Shaping a minibinder against a PRC-barrel protein

The target is a PRC-barrel domain-containing protein from Clostridia, or possibly one domain of it.

Target sequence: MFKGRQIKGLRVITFGDGKEIGRVEDLLINTETGMLQGFVIENRSILKNAKYVQLGHVVSVGRDAVMITSIEDVQDDHDNSVCKLSWQNRLEKNVFSKEGTDIGTVQDIFFELPEGRILGIEMSGGIWADLNQGRKMVPWHQILSGKGENLLVDTWEEDIWL

Starting 69-residue minibinder: MKLKDLNIEADNPSEAFRMALEYLMKRTKIMIIEYYEDDNYFRLRAGDIELELKYDPETGKWKIYEIEE

A model of the two together, with the target as the first chain:
Amino acid sequence: MFKGRQIKGLRVITFGDGKEIGRVEDLLINTETGMLQGFVIENRSILKNAKYVQLGHVVSVGRDAVMITSIEDVQDDHDNSVCKLSWQNRLEKNVFSKEGTDIGTVQDIFFELPEGRILGIEMSGGIWADLNQGRKMVPWHQILSGKGENLLVDTWEEDIWL
Amino acid sequence: MKLKDLNIEADNPSEAFRMALEYLMKRTKIMIIEYYEDDNYFRLRAGDIELELKYDPETGKWKIYEIEE
Repeated sequence: MFKGRQIKGLRVITFGDGKEIGRVEDLLINTETGMLQGFVIENRSILKNAKYVQLGHVVSVGRDAVMITSIEDVQDDHDNSVCKLSWQNRLEKNVFSKEGTDIGTVQDIFFELPEGRILGIEMSGGIWADLNQGRKMVPWHQILSGKGENLLVDTWEEDIWL
Repeated sequence: MKLKDLNIEADNPSEAFRMALEYLMKRTKIMIIEYYEDDNYFRLRAGDIELELKYDPETGKWKIYEIEE
């Protein structure tokens, strides 16, 4: 099981020639499909084009690096088409139940590799801020995926009383 | 504390974690799961149900247990 914070900042290295091309800056998350699509690569160039790699071109993810197939699989985002998939834009956003309860704020994301299936969302604050010492998560299938950027969870009050 | 073997095995920790989530979601409607992570195991709690996911070096598999008090 991987977390977004474990991947952010890892070196991106090409498998064939061992070149370091940058570090992971962000994750591309499709909330409608529940899938990790790829990684945004940090570029020290002041140029405004974001660079990314699709998950299908990731060879492996180690402790210290993300290995990709080739530099040629790194794409420029000329149209800002991937900005809507940015995970960083979802951090610190509030999540509400469909009944209007503040569940907390988004802190991180859990996923599996190599498939990229999202397992759940790490939360903080909200109704759980003072009750438990452990980290908190919401399983992905509890997230009501909509067309908007906001996340909602399906709350079942009967389980709270048991 | 004792561990009840649920007879659920996985080949890797991601699969074990997914199977544990599925187990919890079939048995409780709690939407918030507390989790704890260490080098050799995970613990997940949803309401009254607490699971331990543990690597078994003899089989090379991850096993899922329910924690009973």

The binder's first helix lies against the target's Met1, Glu112, Leu119, Met137 and His141. A loop then leads into a strand whose Ile33 and Tyr35 form backbone hydrogen bonds with the target's Met137 and Arg135. All structures and outcomes here are computed, not measured. Each variant is compared with the template, the best design so far, and every swap is in the binder.

1. Ser14Ala/Leu21Ile/Lys29Leu/Tyr35His spans helix, loop and strand. On the target, Ser14 touches Met1 and Glu112, Leu21 meets Leu119 and Met137, Lys29 reaches Trp156, and Tyr35 lies among Phe110, Arg135, Lys136 and Met137. The predicted outcome for target engagement is a large loss. No reliable binding arrangement emerges, and the blame cannot be divided among the swaps.

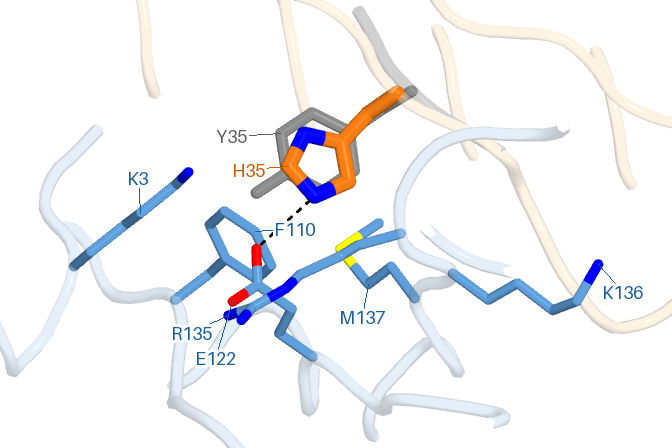
Tyr35His near the target's Phe110, Arg135 and Met137, with the old side chain gray, the new one orange and target residues blue. These views use one predicted model apiece and draw its polar contacts as dashes; some don't hold up in repeat predictions, and the text doesn't count them.

2. Met31Ala shortens a loop residue that rests on the target's Gln142 and Thr155. With this swap, predicted binding improves. Alanine keeps both contacts, suggesting that a methyl group is enough here and that methionine's long, flexible chain is surplus. The swap joins the template.

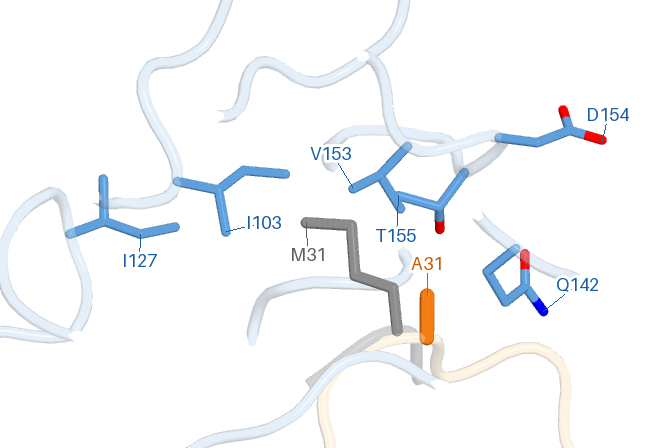
Met31Ala beside the target's Gln142 and Thr155.

3. Ser14Ala/Phe17Val trims the helix. Ser14 hydrogen-bonds to the backbone of the target's Met1, while Phe17 covers Met1, Leu119 and Met137. Carrying both swaps, the modelled complex appears more stable than the template. Ala14 gives up the hydrogen bond and Val17 touches only Met1, but the binder's Leu21 and Ile32 gain the target's Pro139 and Ile160, respectively. Smaller side chains may let the binder settle differently. Both swaps carry forward.

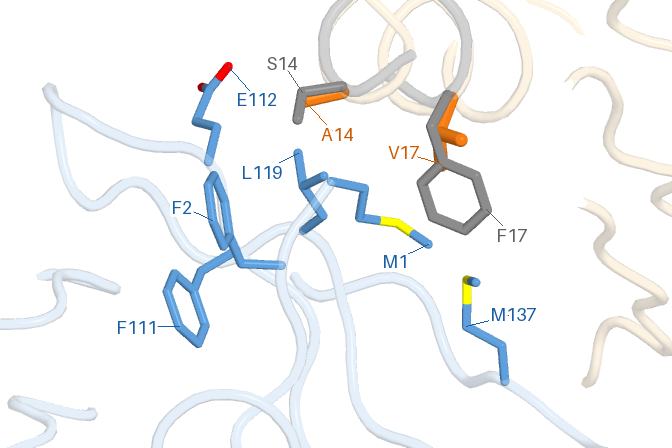
Ser14Ala/Phe17Val with the target's Met1, Glu112, Leu119 and Met137.

4. Glu15Ala/Tyr35Phe alters a helix residue with no lasting target contact and removes Tyr35's hydroxyl. In the template, that tyrosine hydrogen-bonds to the target's Glu122 and Arg135. The variant is predicted to gain affinity. Phe35 loses those bonds but retains the packing and backbone pairing, while Ala15 just grazes the target's Glu112. The ring seems to matter more than the hydroxyl, though either swap could supply the gain. Both are kept.

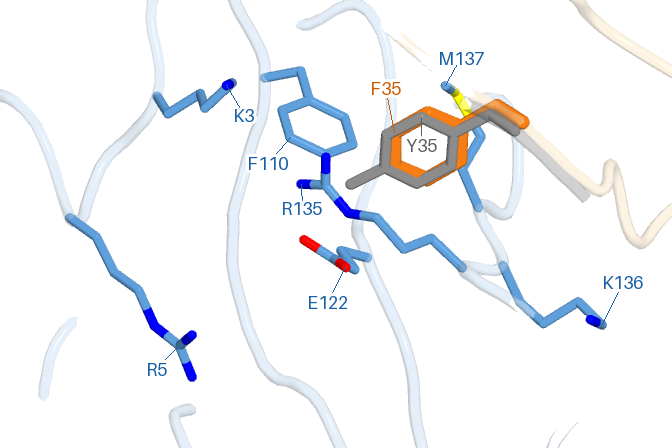
Tyr35Phe among the target's Phe110, Glu122, Arg135 and Met137.

5. Ile30Gln/Glu37Tyr replaces a loop residue lying against the target's Asp159 and a strand residue that forms salt bridges with its Lys3 and Arg135. So here's the deal: the variant is predicted to bind far worse. The model cannot place it with confidence. Losing a negative charge between two positive partners is a plausible cause, but Gln30 may contribute. The template stays.

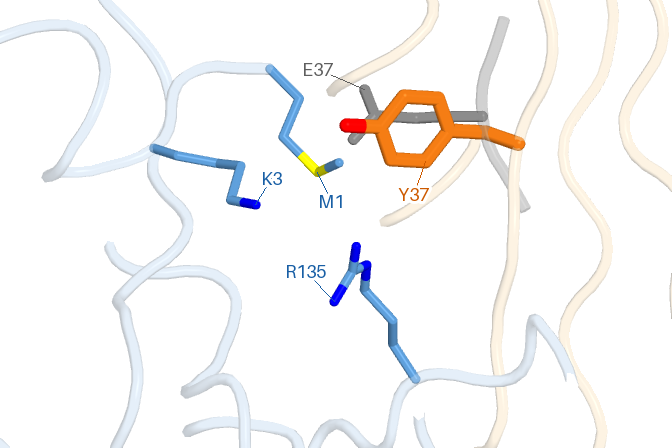
Glu37Tyr near the target's Lys3 and Arg135.

6. Arg45Lys exchanges positive residues on a neighboring strand, where arginine has no consistent contact with the target. The computed outcome is essentially no change. Lysine finds no regular partner either, as fits a position outside the interface. The template keeps Arg45.

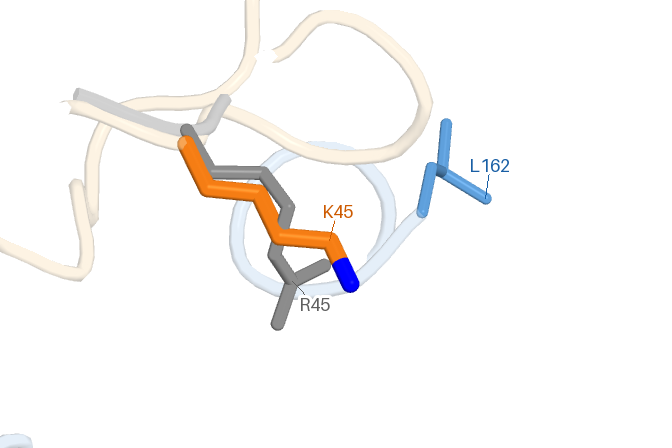
Arg45Lys with the target's Leu162.

7. Ile32Ser puts a small polar residue in the loop, where isoleucine nestles against the target's Ile103, Trp128 and Lys136. When it is introduced, predicted binding declines sharply. No dependable docking remains. Serine probably cannot cover the nonpolar surface formed by those side chains, including the lysine's hydrocarbon stem. Ile32 stays.

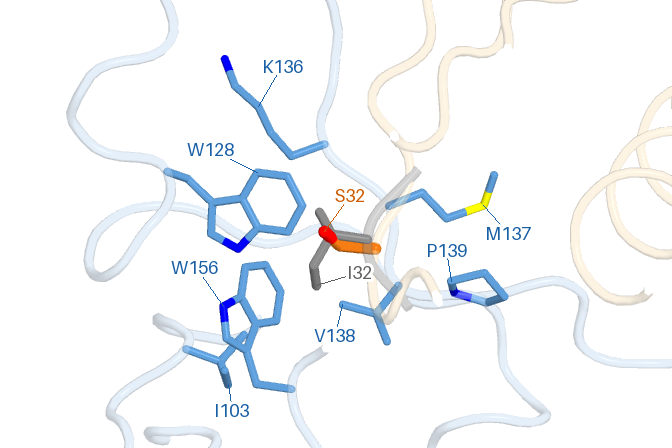
Ile32Ser beside the target's Ile103, Trp128 and Lys136.

8. Arg18Lys/Phe35His changes the helix arginine that forms a salt bridge with the target's Glu112, and the strand ring that sits by its Phe110 and Met137. With these swaps, the computed complex appears far less stable than the template. Its arrangement is uncertain. Histidine's more polar ring may suit that greasy patch poorly, and lysine may not reproduce arginine's reach. Neither is adopted.

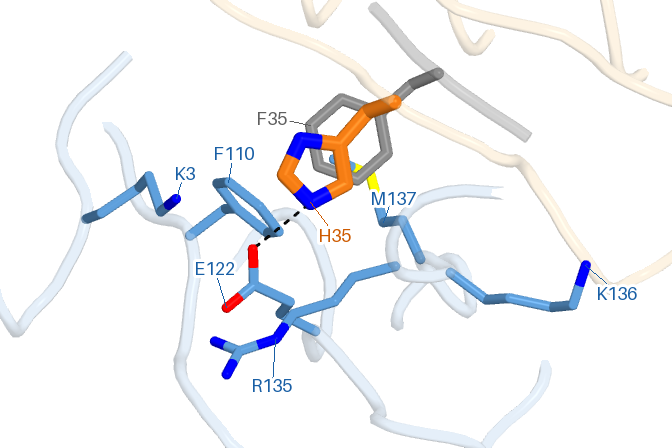
Phe35His near the target's Phe110, Glu122, Arg135 and Met137.

9. Ala31Gly/Phe35Val removes the methyl group facing the target's Gln142 and Thr155, along with the ring beside its Phe110. The variant is expected to lose much of its affinity. No convincing complex forms in the model. Glycine could loosen the loop and valine could leave a gap, but the pair does not separate these possibilities. The template is unchanged.

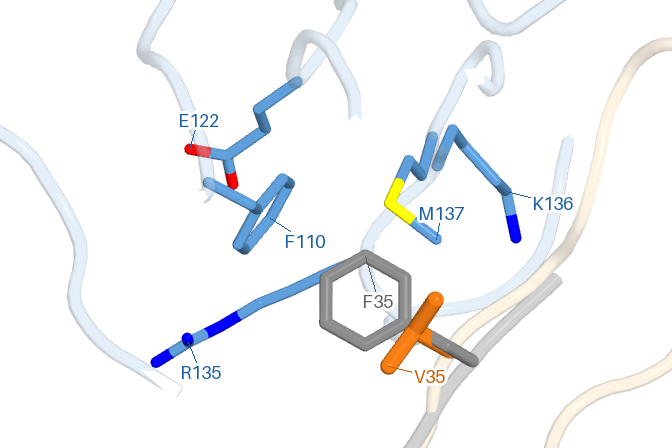
Phe35Val with the target's Phe110, Arg135 and Met137.

10. Arg18Glu reverses a helix charge. Arginine pairs with the target's Glu112 and touches Leu119, but also sits close to the like-charged Arg117. The upshot is weaker predicted binding. Glu18 forms a salt bridge with Arg117 and still touches Leu119, yet loses Glu112. The new pairing apparently does not make up for the old one, so Arg18 remains.

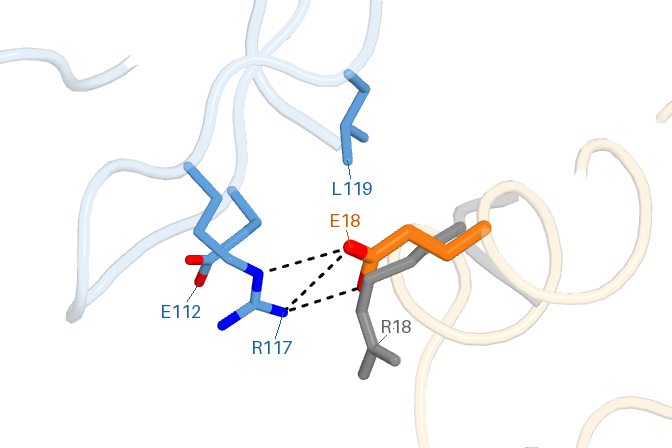
Arg18Glu among the target's Glu112, Arg117 and Leu119.

11. Ile32Glu/Glu34Ala adds a charge to the loop and removes one from the strand. Both original residues touch the target's Lys136, and Ile32 also meets Ile103 and Trp128. The predicted effect on engagement is a large loss. The binder has no well-defined placement. Given the serine result, losing Ile32's hydrophobic side chain could be explanation enough, leaving Ala34's effect unknown. Both are discarded.

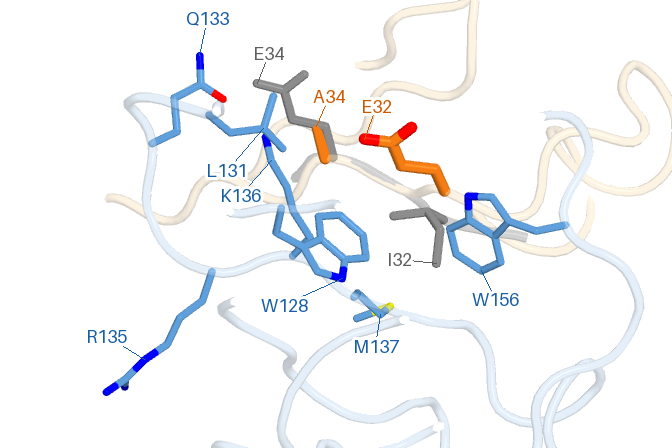
Ile32Glu/Glu34Ala near the target's Trp128 and Lys136.

12. Ala14Ile enlarges a helix residue tucked against the target's Met1 and Glu112. With isoleucine in place, modelled binding declines steeply. Ile14 reaches the target's Phe2 and Leu119, but Met1 loses contact with both it and the binder's Val17. Farther off, the binder's Ile32 leaves the target's Trp128, and Glu37 loses its bridge to Arg135. The branched side chain seems to shift the whole binder, despite adding some contacts. Ala14 stays.

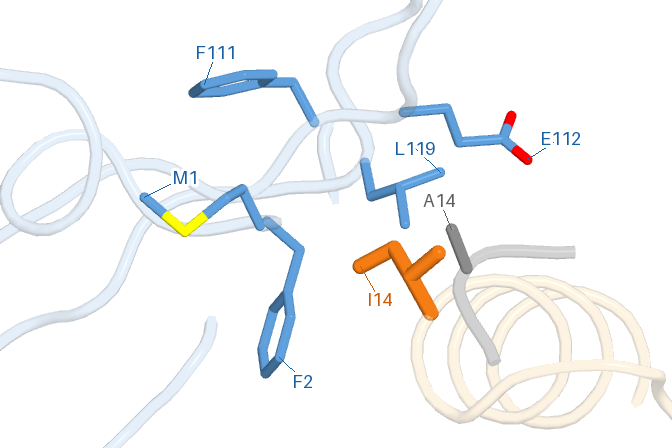
Ala14Ile with the target's Met1, Phe2, Glu112 and Leu119.

13. Pro13Asp/Met25Ala/Ile33Val/Asp39Glu touches both helix ends, the pairing strand and a loop. Pro13 only brushes the target's Met1, Met25 rests on its His141, Ile33 pairs with its Met137 and contacts Pro139, and Asp39 has no regular partner. Carrying these swaps, the predicted complex appears more stable than the template. Asp13 packs against Met1 and hydrogen-bonds to its backbone, Ala25 and Val33 preserve their predecessors' contacts, and Glu39 stays clear. The new bond may help, though no swap is isolated. All four enter the template.

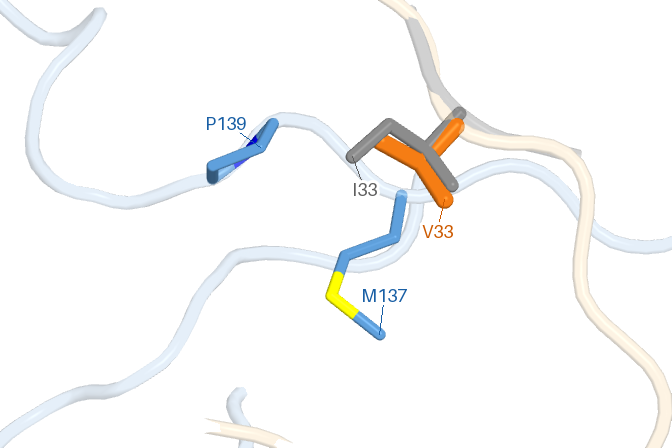
Ile33Val beside the target's Met137 and Pro139.

14. Leu21Glu/Glu37Arg charges the helix position that faces the target's Leu119, Met137 and Pro139, and reverses the charge paired with its Lys3 and Arg135. The variant is predicted to lose a great deal of affinity. The model settles on no trustworthy fit. Either swap could be responsible, since one brings an acid to a nonpolar patch and the other brings like charges together. Neither is kept.

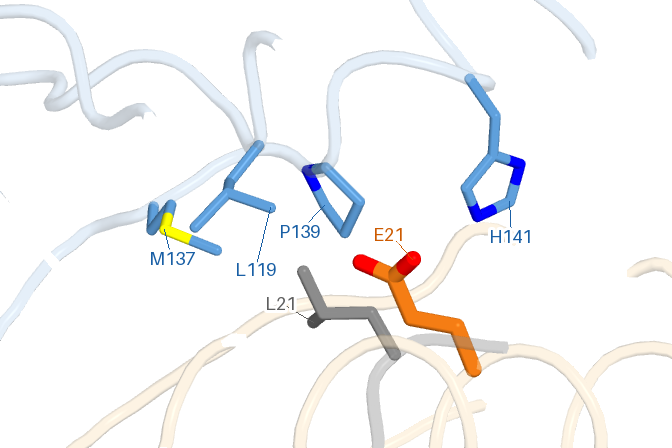
Leu21Glu with the target's Leu119, Met137 and Pro139.

15. Ala14Ser/Leu21Met restores serine next to the target's Met1 and Glu112 and replaces the leucine that meets its Leu119, Met137 and Pro139. Here's how it goes: the variant binds far worse in the prediction. Ser14 keeps alanine's neighbors without recovering the original hydrogen bond, and both Met21 and the binder's Val17 miss Leu119. Uncovering that leucine may matter, though these modest changes do not clearly explain so large a drop. The template stands.

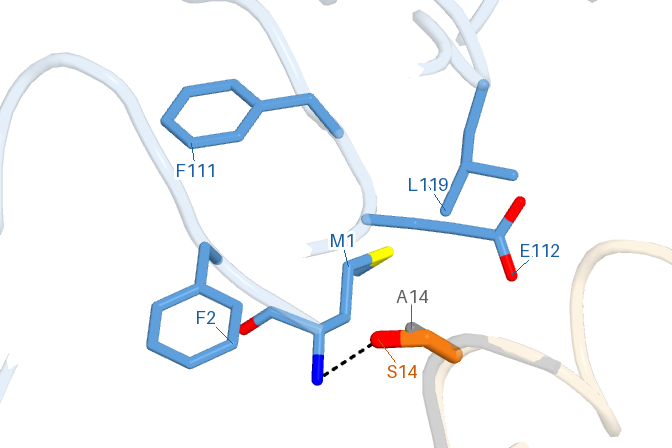
Ala14Ser near the target's Met1 and Glu112.

16. Ala25Gly/Phe35Leu removes the helix methyl group on the target's His141 and replaces the ring surrounded by its Phe110, Glu122, Arg135, Lys136 and Met137. The computed outcome for engagement is a large loss. Gly25 has no lasting contact, and Leu35 retains only Phe110 and the backbone bond to Arg135. Leucine probably covers less than a flat ring, while glycine may also weaken the helix. Both are dropped.

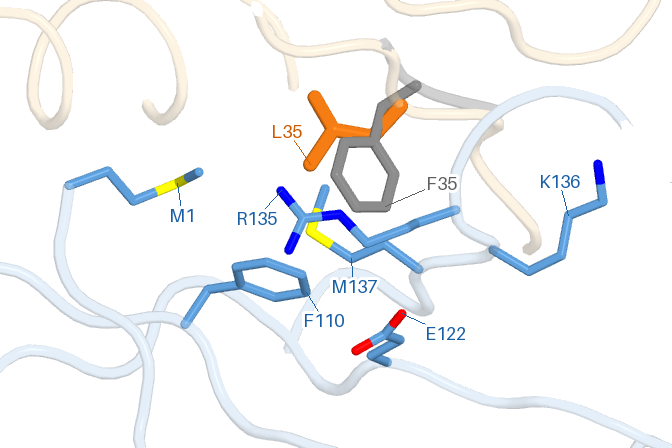
Phe35Leu among the target's Phe110, Glu122, Arg135 and Met137.

17. Ile30Ala shrinks the loop residue lying on the target's Asp159. When it is introduced, predicted binding holds about steady. Alanine only skims the target's Gln142, Asp159 and Leu162, so bulk here seems to contribute little. This hints that Glu37Tyr drove the loss in variant 5, although glutamine at position 30 remains untested alone. The template retains Ile30.

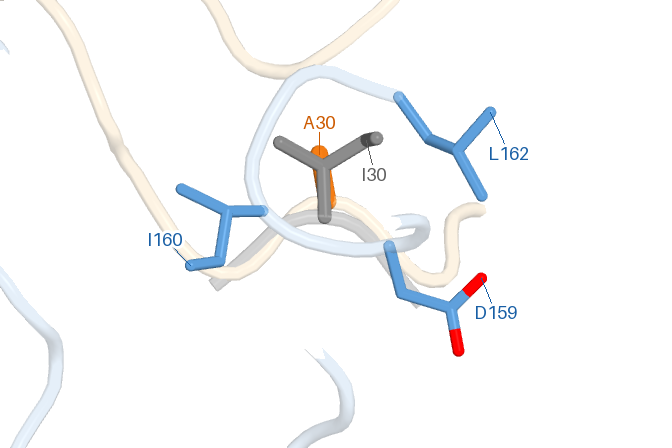
Ile30Ala with the target's Asp159, Ile160 and Leu162.

18. Asp13Glu/Arg18Lys makes two charge-preserving helix swaps. Asp13 packs against and hydrogen-bonds to the target's Met1, while Arg18 bridges to its Glu112. Carrying the pair, the modelled complex appears less stable than the template. Glu13 keeps the hydrogen bond but loses the packing, and Lys18 loses Glu112 while remaining near the target's positive Arg117. As with Arg18Glu, the missing salt bridge is a likely contributor. Neither swap is retained.

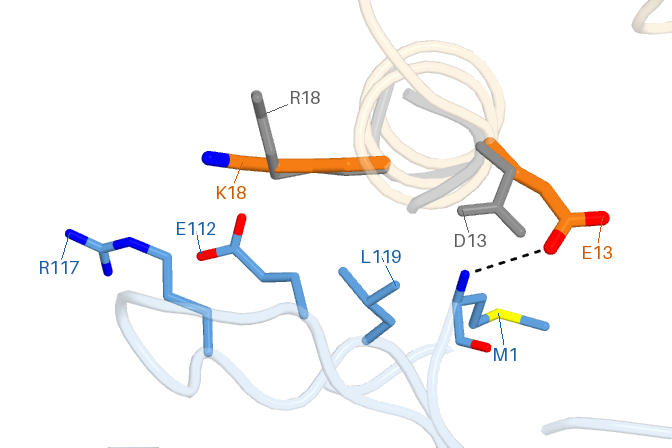
Arg18Lys/Asp13Glu near the target's Met1, Glu112, Arg117 and Leu119.

The best design overall is variant 13, which carries Pro13Asp/Ser14Ala/Glu15Ala/Phe17Val/Met25Ala/Met31Ala/Ile33Val/Tyr35Phe/Asp39Glu. It is predicted to bind far better than the start, with a confidently modelled interface.

Final sequence: MKLKDLNIEADNDAAAVRMALEYLAKRTKIAIVEFYEDENYFRLRAGDIELELKYDPETGKWKIYEIEE

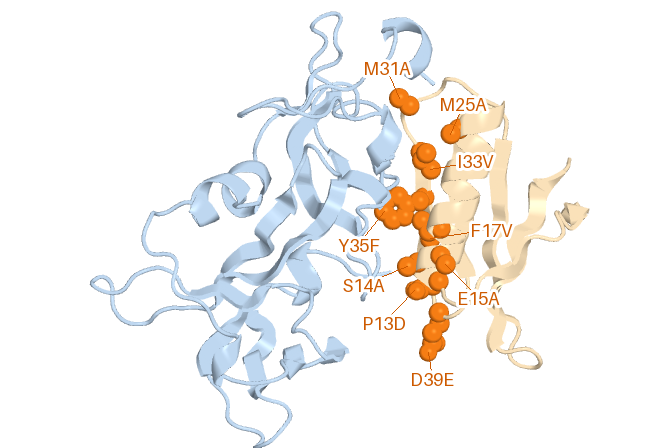
The final complex, with the target pale blue, the binder pale orange and side chains that differ from the start shown as orange spheres.

So what does this target want? The predictions favor a binder strand that pairs with the backbone of the target's Arg135 and Met137, supported by hydrophobic side chains. These are Ile32 against the target's Trp128 and Lys136, Phe35 against its Phe110 and Met137, and Leu21 over its Leu119, Met137 and Pro139. The evidence is most direct for position 32, since 21 and 35 only ever change alongside other swaps.

Around that core, the predictions favor compact binder residues: alanine at 14, 25 and 31, and valine at 17 and 33. Only Ala31's benefit is shown alone. The preferred polar contacts are Asp13 with the backbone of the target's Met1, Arg18 with its Glu112, and Glu37 with its Lys3 and Arg135. Binder positions 30 and 45 tolerate alanine and lysine, respectively.

The clearest things to avoid are branched bulk at 14, a polar residue at 32 and a reversed charge at 18. Combined swaps also caution against replacing Leu21, Arg18 or Glu37, putting histidine, valine or leucine at 35, and trimming 25 or 31 all the way to glycine.